The target was a putative phage metallopeptidase domain-containing protein from Desulfurococcaceae.

Target sequence: MRYERAPDVCRAAEVLVDALGLDYIDVSRVYCVRSWGSRGRAYARIYGTPGAWAAALGYNPGYVIEVVSEKFDPLPLEEKVKVVIHELLHIPRTFSGGLRAHGPLVNGRRVAALYRRVRGDARVMGILREALDGGPQE

Starting binder sequence: MKNDSDSSFKFDPKLEKQIEKILRKTIDDGKESFELLKKLKKKNPKVSIEDFHLTVFAVLRKLIEEDPEQSEDYKKLQRKLGFYANFDDDSQ

Predicted starting complex, target first:
Amino acid sequence: MRYERAPDVCRAAEVLVDALGLDYIDVSRVYCVRSWGSRGRAYARIYGTPGAWAAALGYNPGYVIEVVSEKFDPLPLEEKVKVVIHELLHIPRTFSGGLRAHGPLVNGRRVAALYRRVRGDARVMGILREALDGGPQE
Amino acid sequence: MKNDSDSSFKFDPKLEKQIEKILRKTIDDGKESFELLKKLKKKNPKVSIEDFHLTVFAVLRKLIEEDPEQSEDYKKLQRKLGFYANFDDDSQ
């Protein structure tokens, strides 16, 4: 397996946090990576870094969003945006390095509803297109 | 070619091998893993804590995917080192 930073995904996350009013998310503590050679079905994954062990290693609690290049990169813009929204929804309001499980706040219906709000803002969609369709340079 | 916007995260094969050796040696002892990783970070002061953290993350993910006999033990170590995964099946 191979990993690189995914600045496109982090730019998209930043734009979405702002557009959707997810003000409890500190984007400076959200890290984004792209993987190649991952097995499994997921387009993306999110990892939390809870406080006690993070402090022992000398960093603040935060999150890592991984996109799986083979599955994420071929997606149309709408689906890429929905994937990033879905991962952001796993981040609880406490921003503690913990993760919200699937349920009333993390599901496909809620993702679709939030995407409809974003889709209605042409300025935001233009920025997302530039970030995600102008994408990684490999 | 990767552009300058991602220059803080460098793929360093020597550091990866050192981290892998630590994680294999201490697979069953998360506290020892932490202590050895902290010592390794201190020996590499020019590597930012963020780049070091992401390098540990990447090596753990590789071990989980590529070592099927010990994959579950590496997942346990991953959680002890503070990487909580919530693997979703987001097939829509």

All structures and effects on binding were predicted by computer, not measured.

## Step 1: H53M and Y84K

Mutating the starting binder with H53M and Y84K had a large positive predicted effect. In binder helix 3, H53 had rested against target T49 and Y59, hydrogen bonding to the latter. Methionine gave up that bond but also reached target Y31 and W53, suggesting that a flexible, nonpolar side chain suited this aromatic patch. In the binder's C-terminal loop, Y84K lost contact with target P50 but kept the backbone hydrogen bond to G48. Neither mutation could be credited alone, and both were carried forward in the parent, the best design so far.

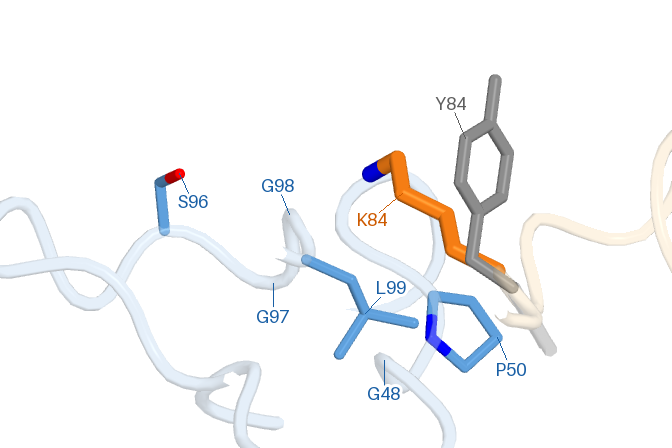
Y84K is shown with target G48, P50 and G97, with the old side chain in gray, the new one in orange and target residues in blue. Dashes in these pictures mark polar contacts in a single prediction; a bond that most other predictions lack is treated as absent in the text.

## Step 2: S91D

The predicted effect of S91D was negligible. Near the end of the binder's tail, neither serine nor aspartate made a lasting contact with the target, which probably explained why the added charge mattered so little. The parent kept S91.

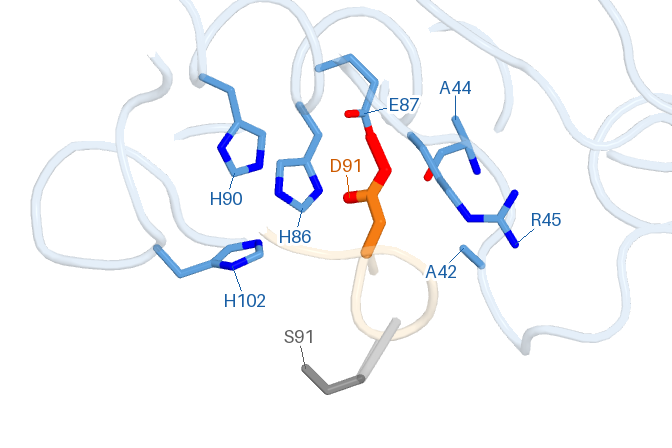
S91D is shown with target R45, H86, H90 and H102, with the old binder overlaid on the new pose.

## Step 3: R61M and E65R

Together, R61M and E65R had a negative predicted effect. In helix 3, methionine preserved the packing of binder R61 against target Y3 and Y47 but lost its hydrogen bond to Y47. Binder E65 had formed a salt bridge with target R45 and hydrogen bonds to S38 and the R39 backbone. Arginine instead bonded to target Y3, Y47 and E66, while bringing a positive charge close to R45. The new interactions apparently did not repay the combined losses, and neither mutation was kept.

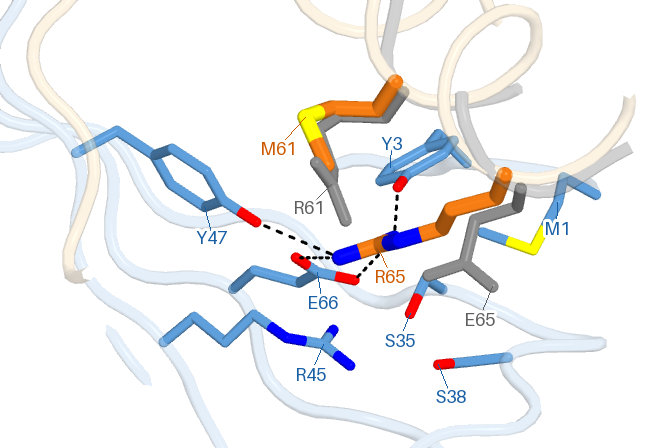
E65R and R61M appear among target Y3, S38, R45, Y47 and E66.

## Step 4: L81P

For L81P, the predicted effect was strongly negative. The backbone hydrogen bond between binder L81, in helix 4, and target W53 gave way to one with target G51. The binder shifted, and its I49, F52 and M53 all lost contact with target W53, although its L60 gained one. Proline restricts the backbone and lacks an amide hydrogen, so it may have distorted the helix and unsettled the packing around the tryptophan. The parent was retained.

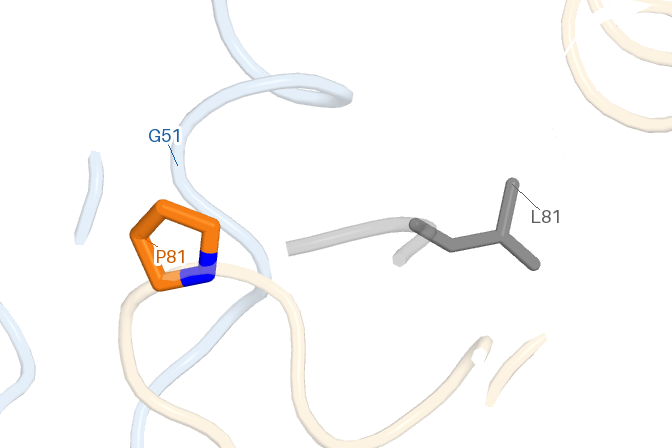
L81P is drawn beside target G51, with the old binder superimposed on the new pose.

## Step 5: K84T

K84T was about neutral in its predicted effect. Threonine kept this loop's backbone bond to target G48 and added hydrogen bonds to the backbones of G48 and G97, while binder I49 lost contact with target W53. Tyrosine, lysine and threonine had all supported the G48 pairing, so the main chain may have mattered most here. K84 stayed.

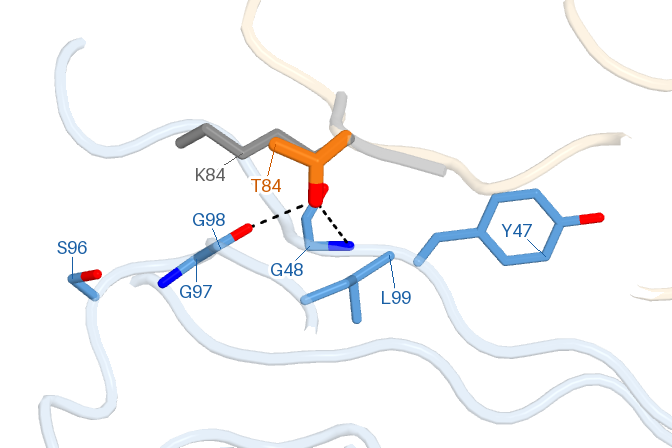
K84T is shown with target Y47, G48, G97 and L99.

## Step 6: I49E and R61K

A large negative predicted effect followed from I49E with R61K. In helix 3, binder I49 had lain against target W53, L57 and Y59, whereas glutamate touched only G58 and Y59. Lysine at binder position 61 reproduced arginine's contacts, including the hydrogen bond to target Y47. Placing a carboxylate on a hydrophobic patch was therefore the likelier cause, though it was not tested alone. Both mutations were dropped.

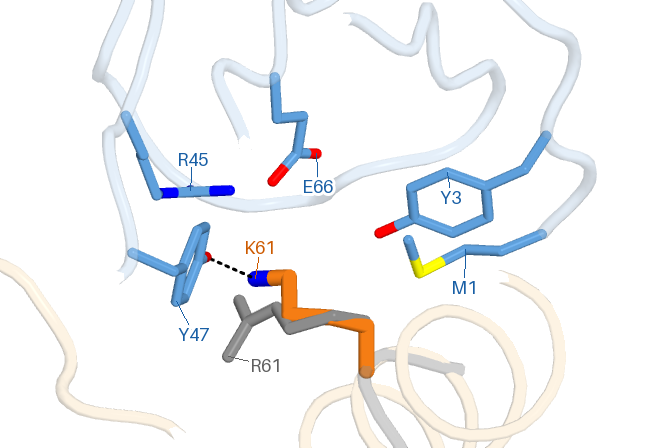
R61K appears with target Y3, R45, Y47 and E66.

## Step 7: F11M and F34W

Combining F11M and F34W had no appreciable predicted effect. In the binder's N-terminal loop, methionine touched target Y3 as phenylalanine had. In helix 2, the larger tryptophan added target A52 and L57 to the existing contacts with W53 and A56, but binder L81 lost its backbone bond to target W53. The gain and loss may have cancelled, and the parent stood.

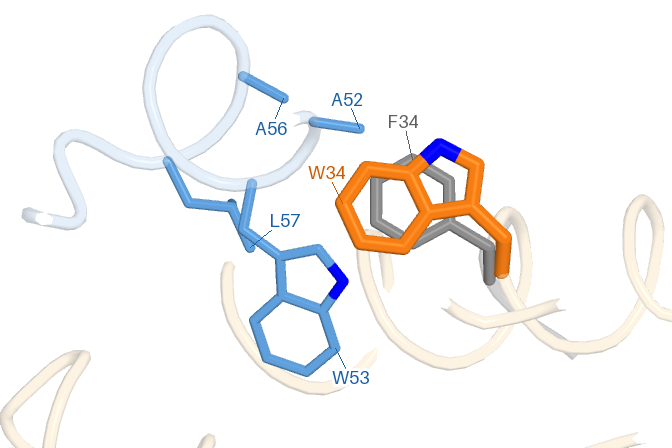
F34W is shown against target A52, W53, A56 and L57.

## Step 8: Q78F

The predicted effect of Q78F was positive. Glutamine in binder helix 4 had only grazed target Y47, while phenylalanine packed against it, plausibly burying more of the tyrosine ring. Binder R61 also gained a hydrogen bond to target Y3, and binder E65 a backbone hydrogen bond with target R39. This variant became the parent.

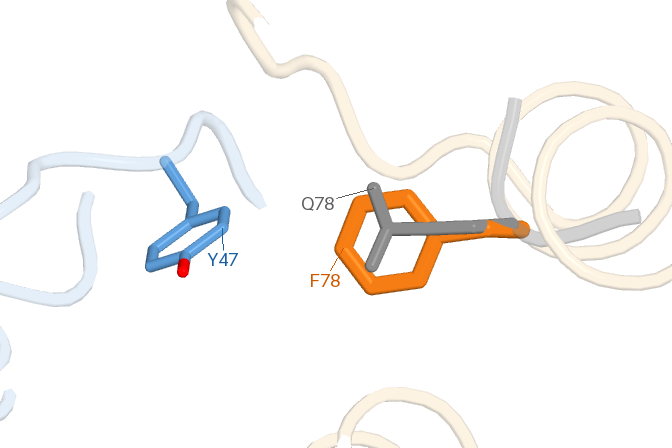
Q78F is drawn next to target Y47.

## Step 9: F83E

F83E produced a strongly negative predicted effect. The phenylalanine in the binder's C-terminal loop had sat on target P50, but glutamate lay against G48 and G97 instead. The binder shifted, its K84 lost the backbone pairing with target G48, and its K41 and F52 left target L57 and W53, respectively. Aromatic rings pack well on proline, so F83 probably helped anchor the loop. It remained in the parent.

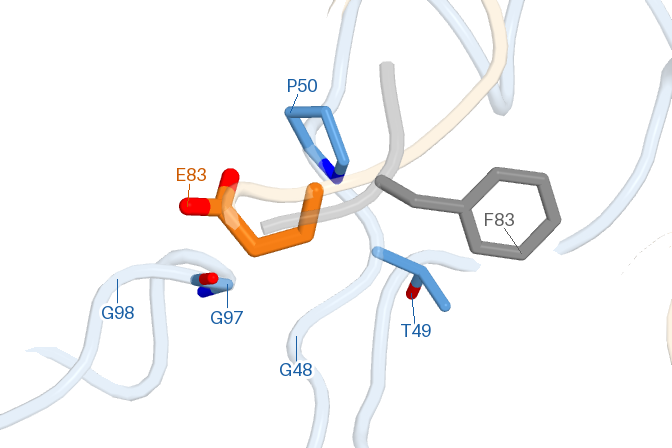
F83E appears with target G48, T49, P50 and G97.

## Step 10: F9M and A58I

With F9M and A58I, the predicted effect was positive. In the N-terminal loop, binder M9 kept the backbone pairing with target R5 and the contact with P7, but no longer packed against R5. Its neighbor K10 gained a backbone hydrogen bond with target R5. In helix 3, isoleucine met target Y3 as alanine had, offering more nonpolar surface. Either a better seated loop or fuller packing could have helped. Both mutations entered the parent.

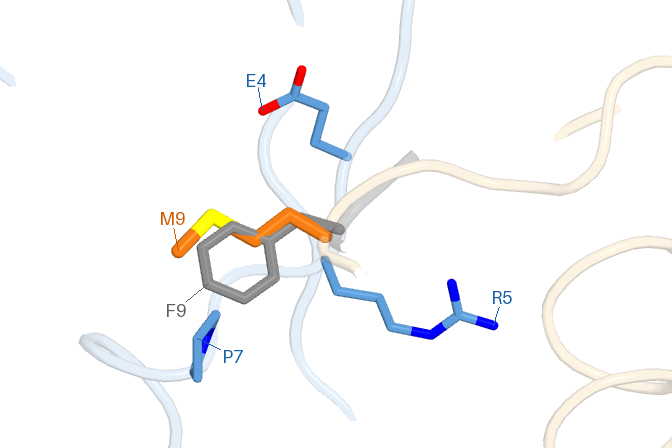
F9M is shown alongside target E4, R5 and P7.

## Step 11: K10Y

The predicted effect of K10Y was essentially nil. Both residues at this loop position leaned on target E4 and made the backbone hydrogen bond with R5, suggesting that neither the charge nor the ring offered a particular advantage. The parent kept K10.

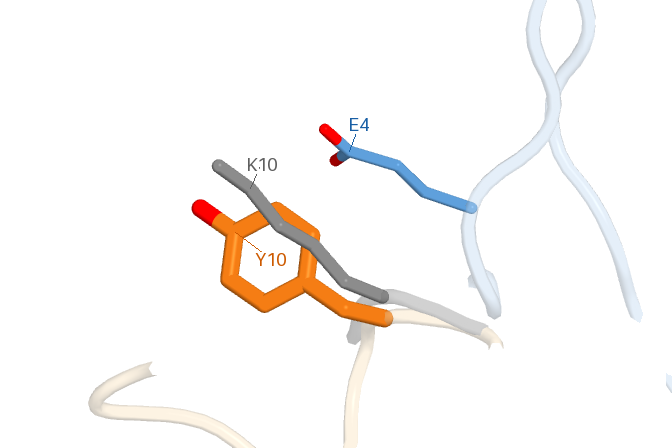
K10Y is drawn beside target E4.

## Step 12: M9E and K62Y

M9E paired with K62Y gave a roughly neutral predicted effect. Glutamate brought a like charge near target E4 yet preserved the backbone pairing with R5 and the contact with P7, consistent with a largely main-chain role for binder position 9. In helix 3, K62Y kept contact with target M1 and lost it with Y3. Neither mutation was carried forward.

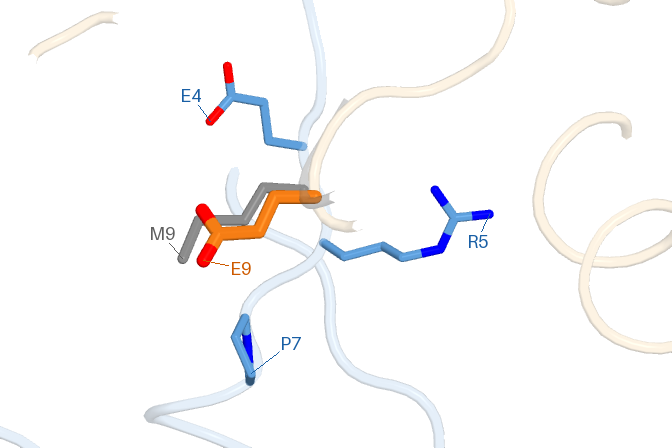
M9E appears with target E4, R5 and P7.

## Step 13: F57K

The mutation F57K had a large negative predicted effect. From helix 3, binder F57 had covered target Y47 and V64. Lysine still touched V64 and hydrogen bonded to target T49 but left Y47, while binder I49 and M53 lost contact with target W53 and Y31, respectively. The hydrogen bond probably could not compensate for removing the ring and placing a charge in nonpolar surroundings. F57 was retained.

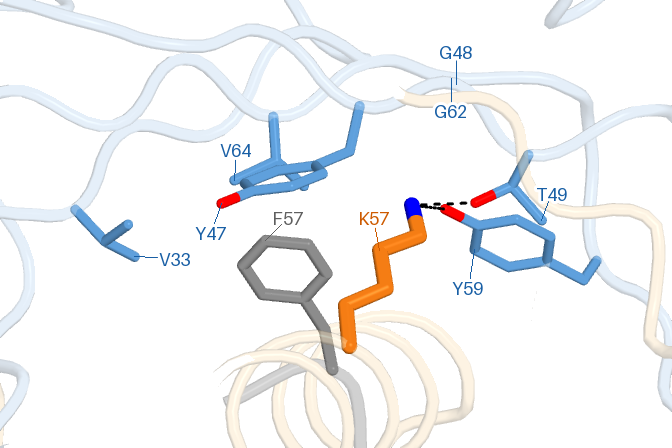
F57K is shown among target Y47, T49, Y59 and V64.

## Step 14: M53Q and F83D

The predicted effect of M53Q with F83D was strongly negative. Glutamine in helix 3 held on to target W53 and Y59 but lost Y31 and T49. Aspartate in the loop only brushed target G48, T49 and P50, where phenylalanine had packed against the latter two. Given the result for F83E, the acidic residue could account for much of the decline, leaving the cost of M53Q uncertain. The parent was unchanged.

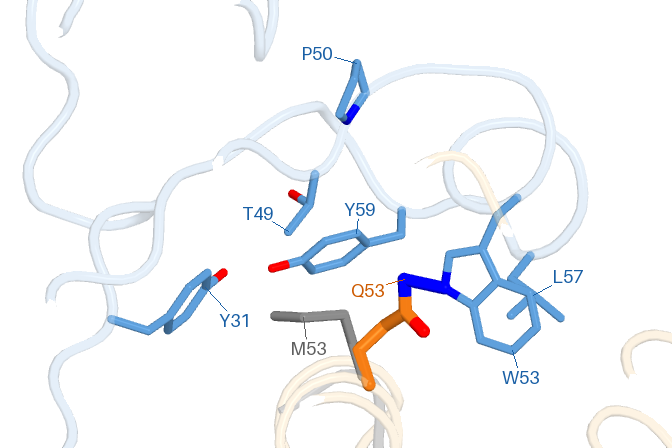
M53Q is drawn with target Y31, T49, W53 and Y59.

## Step 15: F11L and F57Y

Introducing F11L and F57Y had a negative predicted effect. In this parent, binder F11 spanned target Y3, E4, R5 and V33. Leucine scarcely reached R5, and binder K10 lost its backbone bond to that residue. Tyrosine at binder position 57 kept the contacts with target Y47 and V64 and added a hydrogen bond to target E66. The lost loop packing seemed the likelier cause, although burying a hydroxyl could also have had a cost. Both mutations were set aside.

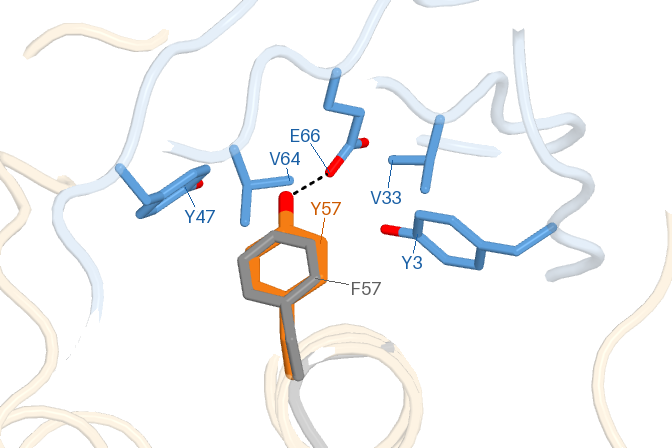
F57Y appears with target Y47, V64 and E66.

## Step 16: F11Q and L81I

For F11Q with L81I, the predicted effect was negative. Glutamine made only a glancing contact with target Y3, and the adjoining loop loosened: binder M9 lost its backbone pairing with target R5, and binder K10 its contact with target E4. In helix 4, isoleucine packed against target W53 but lacked leucine's backbone bond to it. The result again suggested an anchoring role for binder F11, without isolating it. Neither mutation was kept.

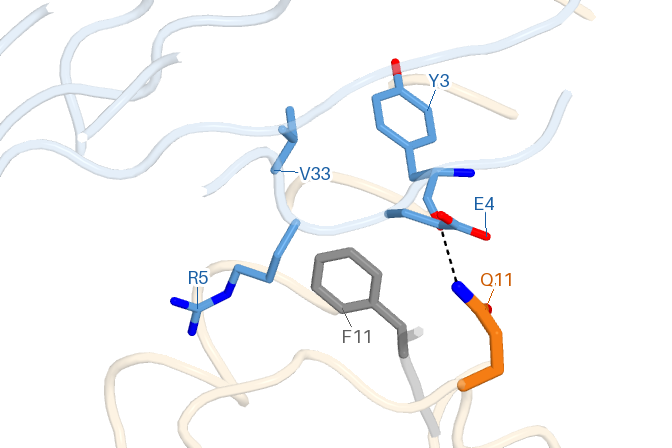
F11Q is shown with target Y3, E4, R5 and V33.

## The best design and what the predictions favored

The best design came from step 10 and carried F9M, H53M, A58I, Q78F and Y84K. Their combined predicted effect relative to the start was strongly positive, and the interface was modelled with confidence.

Final binder sequence: MKNDSDSSMKFDPKLEKQIEKILRKTIDDGKESFELLKKLKKKNPKVSIEDFMLTVFIVLRKLIEEDPEQSEDYKKLFRKLGFKANFDDDSQ

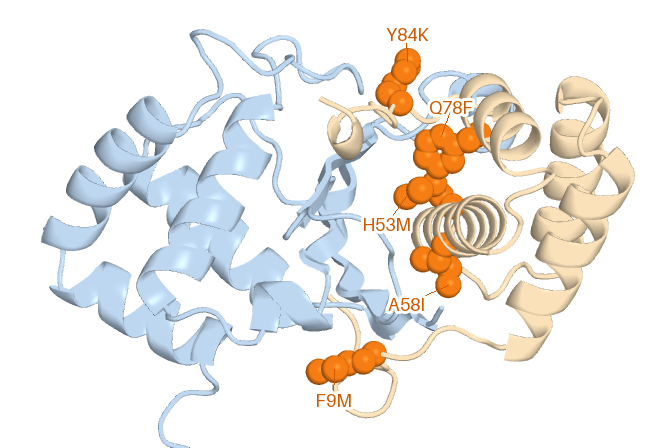
The whole final complex is shown with the target in pale blue, the binder in pale orange and the side chains that differ from the start as orange spheres.

The predictions favored nonpolar cover for two target patches. Around target Y31, W53, L57 and Y59, this came from binder I49 and M53, supported by F34. Around target Y3, Y47 and V64, it came from aromatic rings at binder positions 57 and 78, alongside I58. At the polar edge, binder R61 and E65 were preferred as a pair, with hydrogen bonds to target Y47, S38 and R39.

Each binder loop did best with a phenylalanine near its backbone pairing: F11 near the bond to target R5, and F83 on target P50 beside the bond to G48. Methionine at binder position 11 was tolerated in an earlier parent, together with F34W. Binder positions 9, 10, 62, 84 and 91 accepted the alternatives tried with little change or as part of a gain.

The predictions argued against charges at binder positions 57 and 83, and probably 49, and against proline at 81. Above all, they favored keeping the hydrophobic packing intact, since new hydrogen bonds did not reliably make up for losing it.